The starting design is an 86-residue helical minibinder modelled against a NUDIX hydrolase from Verminephrobacter aporrectodeae.

Target sequence: MNDTIPRPTRRPIRRSARIVLLNERHQILLMKIVLPNRTLWCTLGGGVEEGESLEQAARRELFEESGIRDGNVIAGPLIWEGEHVLLHKGIPTLHHEFFFLFRTVSTQLCTDNMTQEERAVVRALRWWSVAEMRETAECIVPPVLPGLMTQLLQDGPPSTSQRIVLGDR

Starting design: MTAEEVLREVVKERYGKPPTEEQVEKVLKLLRKYLEKRVPKDEDLEDYLELFPVFVFQSPDYYIDEDAKEAYEVKEEAREEIEKGL

A model of the two together, with the target as the first chain:
């Protein structure tokens, strides 16, 4: 069955930059989000601000959420992108997510630069192996992430960004 | 695509069959009522209405804050309407 979002002819659209951050042990950094009705682990990232490129947003979100500075990462390509509809200020909004591959040798994380909104819901950062993601009972977002990480580690990044399914299947 | 076309498509994808005409009318009326209270008057409500069925039938369920609670209640009510016909 082909899982695609029907393409709306008009806005509203919000762009987000996501960071697939790998360490030297091939683990991905995820952040724990505690919401009123669920707890989840997701990639770092967030909305692109006015006047930012996607890469600028990715670097800003990485620093805000993890404290990792540009000198301690190797930025790589855009590897995945997808769309889903989420609420923004109570209104359904099309989110276009762009996933960038970043690599780091840094093991030190700092949450001092998180925004107030992030501090309200972000409770932890953790490095995850693919095996851990596949075995966990915890919610990993996007749900396809463990399979995508398996493919990435086996085959390397795709030559052009891969369209992925972000929504509930 | 119109909101009606989107709704038919996402319901078919989720449940394996399309909604009835009565279900379409009821669901879109519910979704429009929610949006009329929240979409700025100088914006085209239809742009948001085209996205709402995707949120209802394809997006994951969770609360972000109290401002989102009514949207999730509407989402549940819309799903229940479709599920009556299954």
């Amino acid at each position: 069955m082909n899982d695609t979002i029907p393409r709306p002819t008009r806005r509203p659209i919000r762009r987000s930059a996501r960071i697939v951050l790998l360490n030297e042990r091939h683990q991905i950094l995820l952040m724990k989000i505690v919401l009123p009705n669920r707890t989840l682990w997701c990639t770092l990232g967030g909305g692109v601000e006015e006047g930012e490129s996607l890469e600028q947003a990715a670097r800003r979100e990485l620093f805000e959420e993890s404290g990792i500075r540009d000198g301690n990462v190797i930025a790589g390509p855009l590897i995945w992108e997808g769309e889903h509809v989420l609420l923004h200020k109570g209104i359904p909004t099309l989110h276009h997510e762009f996933f960038f591959l970043f690599r780091t040798v840094s093991t030190q994380l700092c949450t001092d630069n998180m925004t107030q909104e992030e501090r309200a819901v972000v409770r932890a950062l953790r490095w995850w192996s693919v095996a851990e993601m596949r075995e966990t009972a915890e919610c990993i977002v996007p749900p396809v992430l463990p399979g995508l990480m398996t493919q990435l580690l086996q085959d390397g990044p795709p030559s052009t960004s891969q369209r992925i399914v972000l929504g509930d299947r | 695509m119109t909101a009606e076309e989107v709704l038919r498509e996402v319901v078919k994808e989720r449940y394996g069959k399309p909604p009835t005409e009565e279900q379409v009318e009821k669901v879109l009326k519910l979704l429009r009522k929610y949006l009329e209270k929240r979409v700025p008057k100088d914006e085209d409500l239809e742009d948001y209405l085209e996205l709402f069925p995707v949120f209802v039938f394809q997006s994951p369920d969770y609360y972000i804050d109290e401002d989102a609670k009514e949207a999730y209640e509407v989402k549940e009510e819309a799903r229940e309407e479709i599920e009556k016909g299954l």

The binder's third helix lays Tyr48, Leu51, Phe52, Val54 and Phe55 across a nonpolar patch on the target's strands, around Val85, Leu87, Ile91 and Pro92. The following loop meets target residues Leu35 to Arg38, while helices 1 and 3 touch the target's N-terminal loop. All structures and outcomes here come from computation, and nothing has been measured. Each candidate is built on the baseline, the best design so far, and compared with it.

The first candidate combines R38Q, V54E and P60T. Binder Arg38 rests on target Ile91 and Val54 on target Val85, while Pro60 only grazes the target. Predicted binding stays level. In a shifted pose, Gln38 and Glu54 keep the same partners and Thr60 hydrogen bonds to target Asp168. Lost packing on target Pro6 may offset that bond, and the starting design remains the baseline.

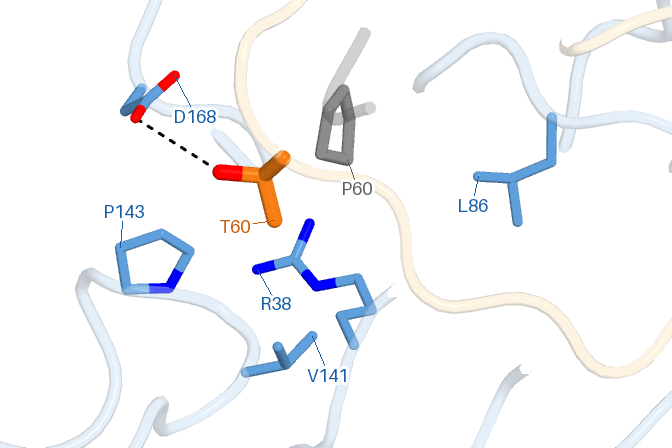
P60T near target Arg38, Leu86 and Asp168, with the old side chain gray, the new one orange and target residues blue. Throughout, dashed lines are the polar contacts of just the one model drawn; a bond that most other predictions lack is treated as absent in the text.

Next come V6A, D47N and Y48Q. Val6 touches target Pro6, Asp47 target Arg10, and Tyr48 target Pro12 and Ile91. This form is predicted to grip the target about as tightly, and is set aside. Ala6 loses its contact and Asn47 hardly reaches the target, but Gln48 keeps target Ile91. An aromatic ring at position 48 seems dispensable in this setting.

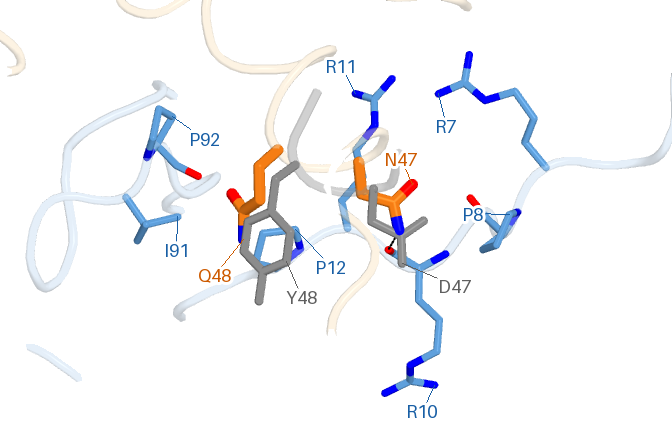
D47N and Y48Q beside target Arg10, Pro12 and Ile91.

F55S and Y63M replace two aromatic residues: Phe55 covers target Val85, Leu87 and Pro92, and Tyr63 lies against target Pro36 and Asn37. The modelled interaction is preserved, leaving the baseline unchanged. The binder repositions, with Ser55 on target Val85 and Met63 on target Leu87, so the new packing may compensate for the missing rings.

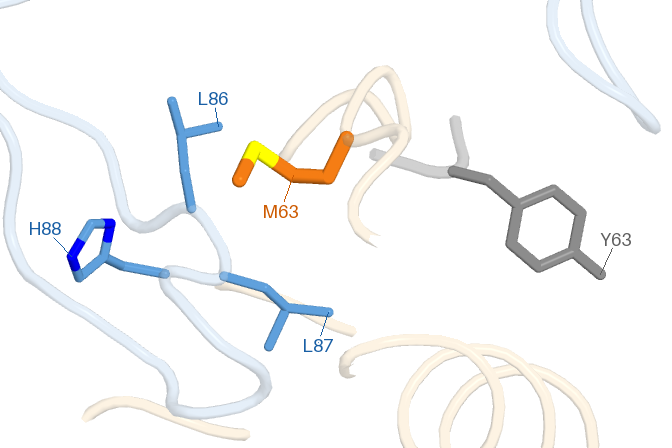
Y63M near target Leu86, Leu87 and His88, with the old binder laid onto the new pose.

Y48W enlarges the ring that touches target Pro12 and Ile91, while L51V shortens a leucine nestled among target Pro8, Pro12, Val85, Thr93 and Leu94. Predicted binding parallels the baseline, which stays. Trp48 adds target Thr93 and Val51 touches only target Arg11, suggesting that the leucine's broad packing is worth less than it appears.

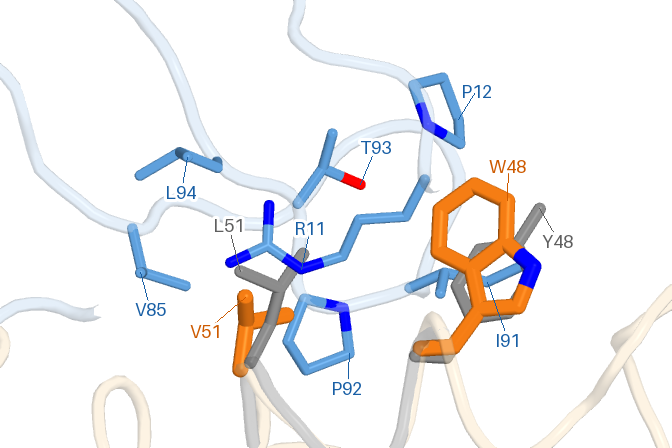
L51V and Y48W among target Arg11, Pro12, Ile91 and Thr93.

The same leucine changes in a candidate carrying V10I, L51M and F52I. Binder Val10 has no lasting target contact, and Phe52 sits on target Pro92. Together these have a neutral influence on computed binding and are not kept. Met51 and Ile52 both meet target Pro92, which apparently accepts aliphatic partners as readily as a ring.

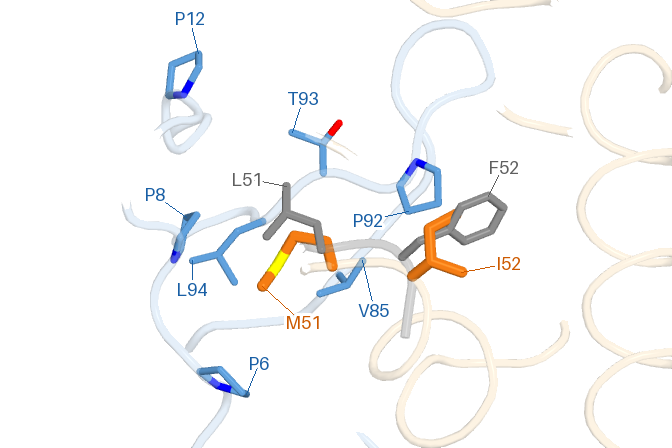
L51M and F52I near target Pro8, Val85 and Pro92.

Y34N, E50D and D67F span three helices. Tyr34 hydrogen bonds to the backbone of target Gly90, Glu50 brushes target Pro8 and Thr9, and Asp67 brushes target Gly90. If the binder takes these on, its engagement is expected to be preserved, so the baseline holds. The pose moves and Asn34 loses contact, but binder Arg38 takes over the bond to Gly90 and Phe67 covers target Lys89 and Gly90, plausibly an even trade.

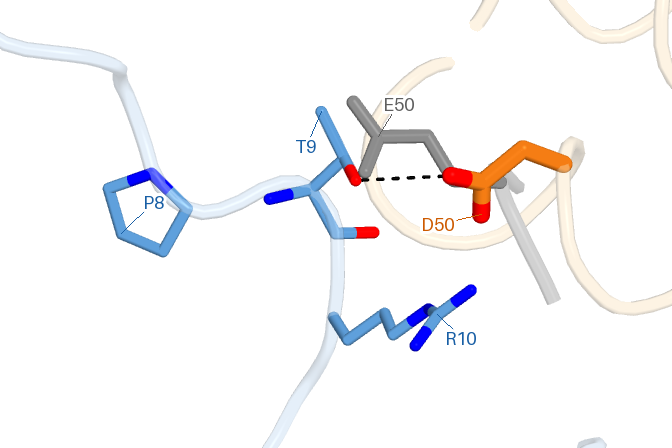
E50D beside target Pro8, Thr9 and Arg10.

Another candidate carries D47T, E50M and L86Q. Asp47 and Glu50 face the target's N-terminal loop, while the binder's terminal Leu86 makes no steady contact. Computed binding holds level, and nothing carries forward. Met50 settles on target Pro6 and Thr47 skims it, perhaps exchanging one modest contact with this loop for another.

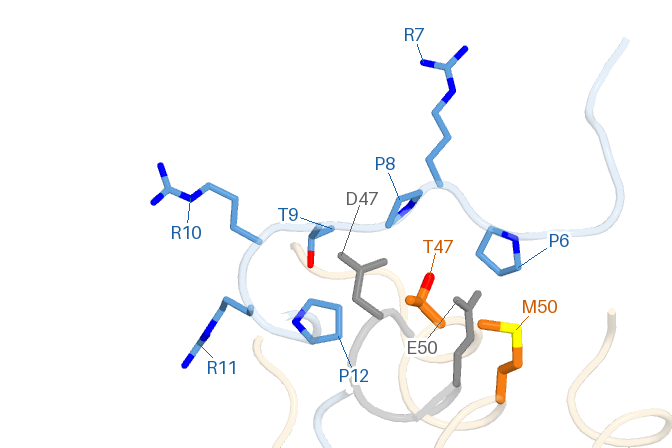
D47T and E50M along the target loop from Pro6 to Pro12.

R38W, D47F and F55W put large rings at binder positions that touch, respectively, target Ile91, Arg10 and the Val85 patch. This form is modelled as gripping about as tightly as the baseline, which is retained. In an altered pose, Phe47 meets target Arg11 and Trp55 spans target Val85 to Leu87, while Trp38 scarcely touches. Added bulk appears to bring no net benefit here.

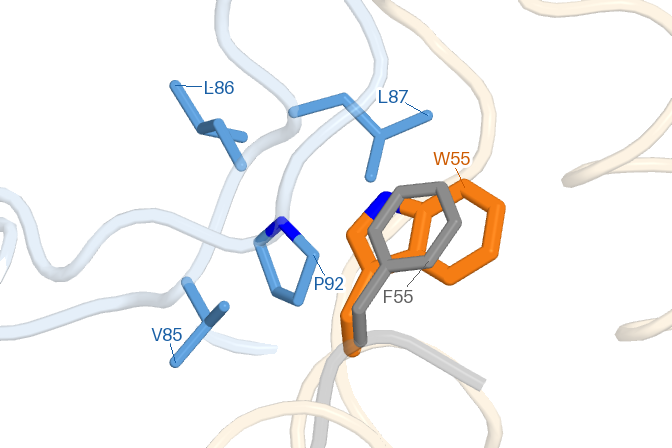
F55W against target Val85, Leu86, Leu87 and Pro92.

R14G, Q58D and D61H follow. Arg14 lies at the edge of contact with target Asp168, and Gln58 and Asp61 use their backbones to hydrogen bond with target Asp168 and Arg38, respectively. The predicted interaction is greatly weakened, and the candidate is discarded. No reliable pose emerges, so contacts cannot explain the loss. Glycine may destabilize helix 1, and Asp58 may repel target Asp168.

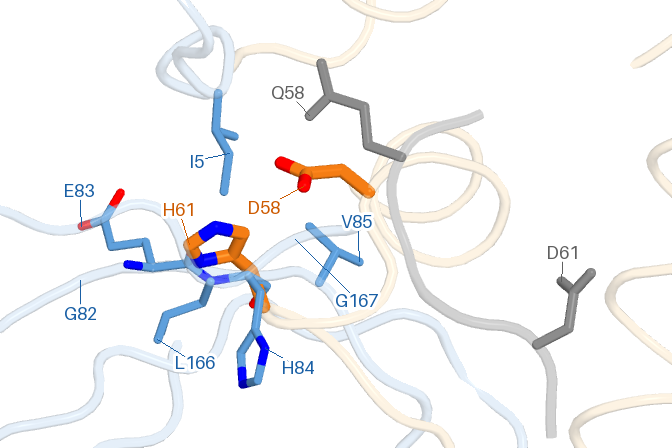
D61H and Q58D, with the variant laid onto the earlier design's pose, near target His84, Val85 and Gly167.

E9K, E50R and L51S reverse two charges and shrink a nonpolar side chain. Glu9 rests on target Pro6, Glu50 skims target Pro8 and Thr9, and Leu51 bridges the target's N-terminal loop and strands. This variant's predicted binding outperforms the baseline, and all three replacements carry forward. Lys9 and Arg50 touch only lightly, and Ser51 keeps target Val85. Elsewhere, Arg14 forms a salt bridge with target Asp168, Asp47 bonds to the backbone of target Thr9, and Tyr48 meets target Arg11. The small serine may let the target loop settle differently, though no single replacement can be credited.

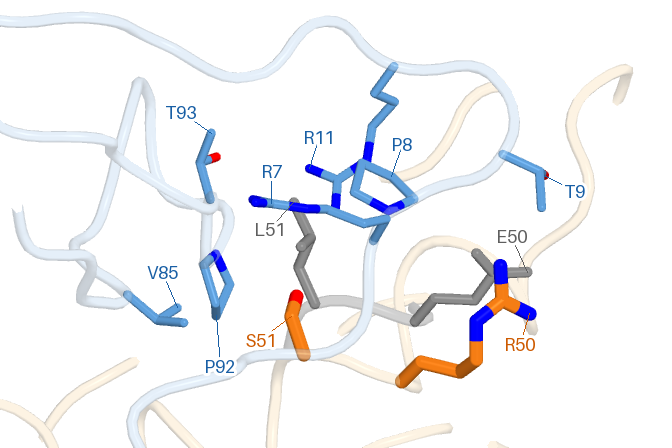
L51S and E50R near target Pro8, Thr9, Arg11 and Val85.

On this new baseline, R50Q and Q58H alter light contacts: Arg50 with target Arg7 to Thr9, and Gln58 with target Gly167 and Asp168. The pair disfavors modelled binding and is dropped. Gln50 reaches target Pro6 and His58 makes a backbone bond with target Asp168. The cost may arise because Asp47 loses its bond to the backbone of target Thr9, while binder Asp61 comes close to the like-charged Asp168.

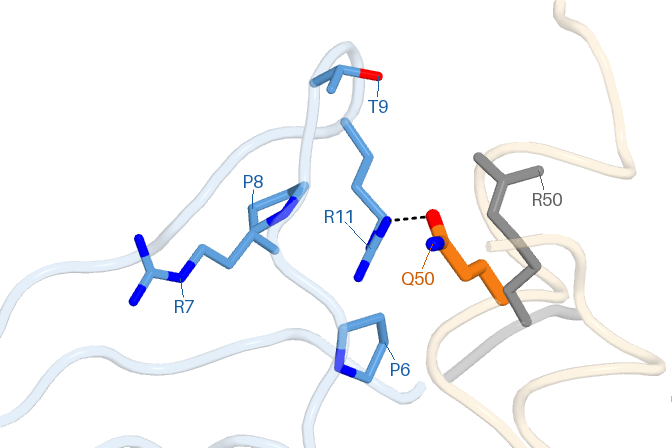
R50Q beside target Pro6, Arg7, Pro8 and Thr9.

D47H and V54L both lie in helix 3, where Asp47 now touches target Pro8 and hydrogen bonds to target Thr9, and Val54 sits against target Ile5 and Val85. With these replacements, engagement is expected to be severely impaired, so neither is kept. His47 bonds to the backbone of target Arg11 instead, Tyr48 loses that arginine, and Leu54 loses target Ile5. Position 47 tolerates change in the starting design, so the aspartate may matter only once it bonds to Thr9.

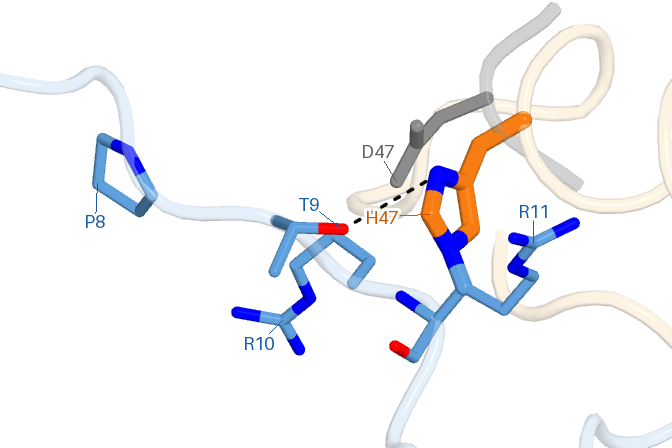
D47H beside target Pro8, Thr9, Arg10 and Arg11.

S51T and A71N enlarge two small residues, Ser51 on target Val85 and Ala71, in helix 4, on target Leu87. Predicted binding drops, and the baseline stands. Thr51 makes only glancing contacts, Phe55 loses target Pro92, and Asn71 stays on Leu87. A branched side chain may fit position 51 less well than serine, or a polar amide may suit the target leucine poorly.

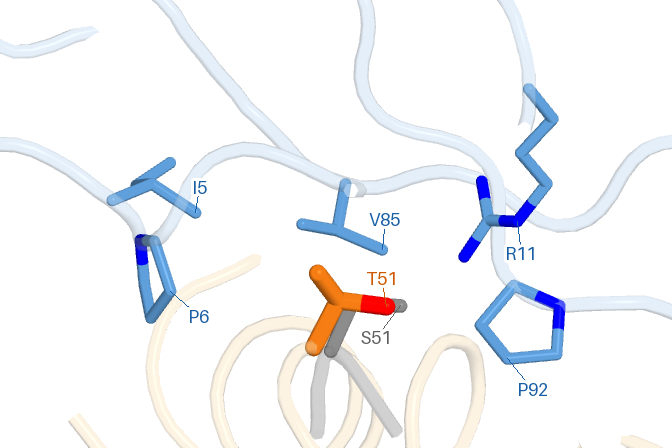
S51T among target Pro6, Arg11, Val85 and Pro92.

R38E reverses the charge of the binder arginine on target Ile91, and V54M lengthens the valine on target Ile5 and Val85. This form is predicted to grip far less tightly and is discarded. Neither new residue holds a contact, the pose shifts, and both the Arg14 salt bridge and the Asp47 bonds to target Thr9 vanish. Both positions accept other residues in the starting design, so either these particular side chains fit badly or the present arrangement is more demanding.

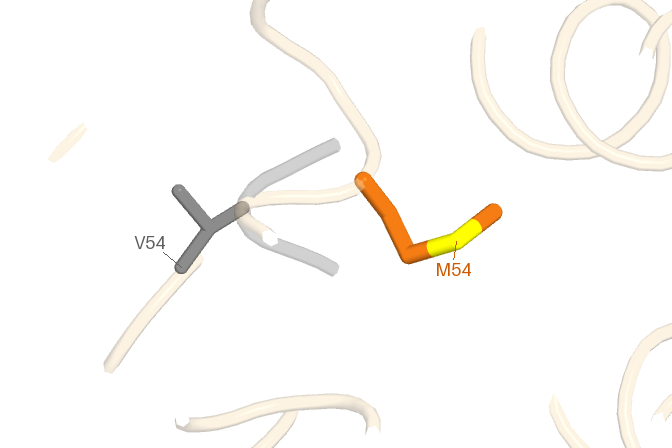
V54M with the old binder laid onto the new pose and no target residue close enough to draw.

P53L changes a helix 3 proline with no steady target contact, and A68S a helix 4 alanine that just reaches target Leu87. The modelled interaction is strengthened, and both replacements join the baseline. Ser68 presses against Leu87 and hydrogen bonds to the backbone of target Gly90. Leu53 remains off the interface, but removing proline may regularize the helix, so either replacement could be responsible. Meanwhile, Asp47 trades a bond to target Thr9 for one from its own backbone to target Arg11.

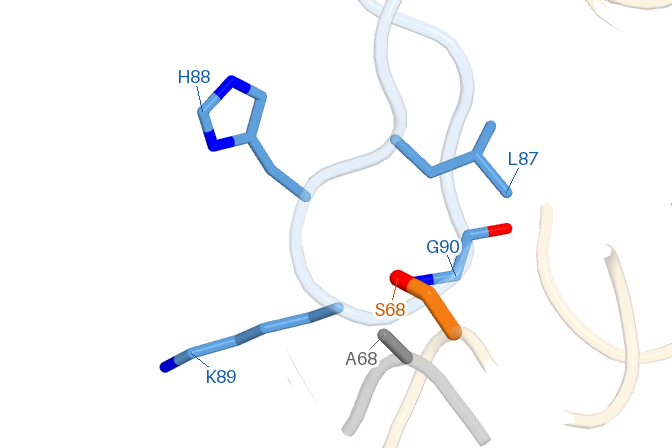
A68S beside target Leu87, His88, Lys89 and Gly90.

Y48M, R50Q and E66F replace Tyr48, which now touches target Arg11, Ile91 and Pro92; Arg50, on target Pro6; and Glu66, on target Pro36. This variant's predicted binding falls far short of the baseline, and it is not kept. Met48 loses Ile91, Gln50 nearly leaves Pro6, Phe66 moves to target Val121, and Asp47 loses its bond to Arg11. A looser hold on the target's N-terminal loop is one plausible cause.

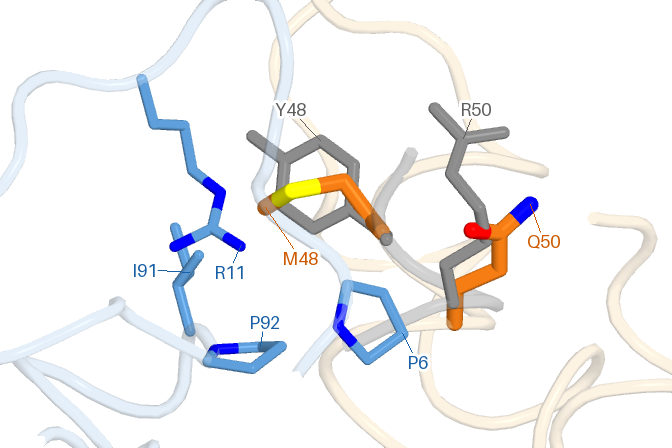
Y48M and R50Q near target Pro6, Arg11, Ile91 and Pro92.

The best design overall carries E9K, E50R, L51S, P53L and A68S. It is predicted to bind better than the start, with a confidently modelled interface.

Final design: MTAEEVLRKVVKERYGKPPTEEQVEKVLKLLRKYLEKRVPKDEDLEDYLRSFLVFVFQSPDYYIDEDSKEAYEVKEEAREEIEKGL

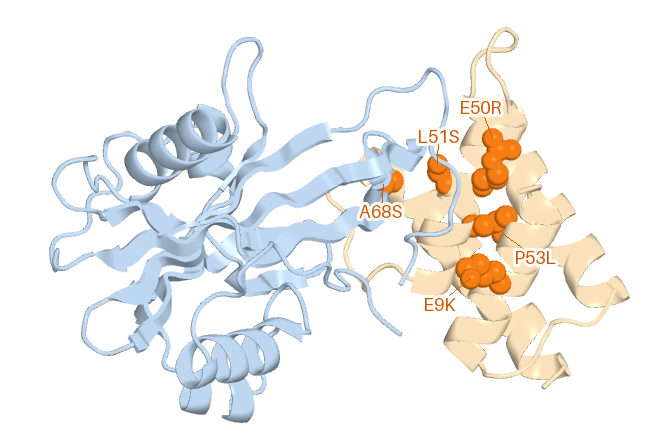
The final complex, with the target pale blue, the binder pale orange and side chains that differ from the start as orange spheres.

For this target, the predictions favor a nonpolar face, supplied by binder Tyr48, Phe52, Val54, Phe55 and Ala71, over target Val85, Leu87, Ile91 and Pro92, with binder Tyr62 and Tyr63 covering target Leu35 to Arg38. Polar anchors surround it: binder Arg14 and Arg79 pair with target Asp168, Asp61 pairs with target Arg38, and the hydroxyl-bearing Tyr34 and Ser68 bond to the backbone of target Gly90. Along the target's N-terminal loop, the favored combination is basic residues at binder positions 9 and 50, aspartate at 47 and a small serine at 51, with leucine rather than proline at 53.

The predictions disfavor candidates that lengthen Val54, enlarge Ser51 and Ala71, give up Arg14, or put acids at binder positions 38 or 58. Once the loop contacts are established, they also disfavor replacing binder Asp47, Tyr48 or Arg50. Each of these preferences is inferred from replacements made in groups, and a position that seems forgiving on one baseline may be sensitive on the next.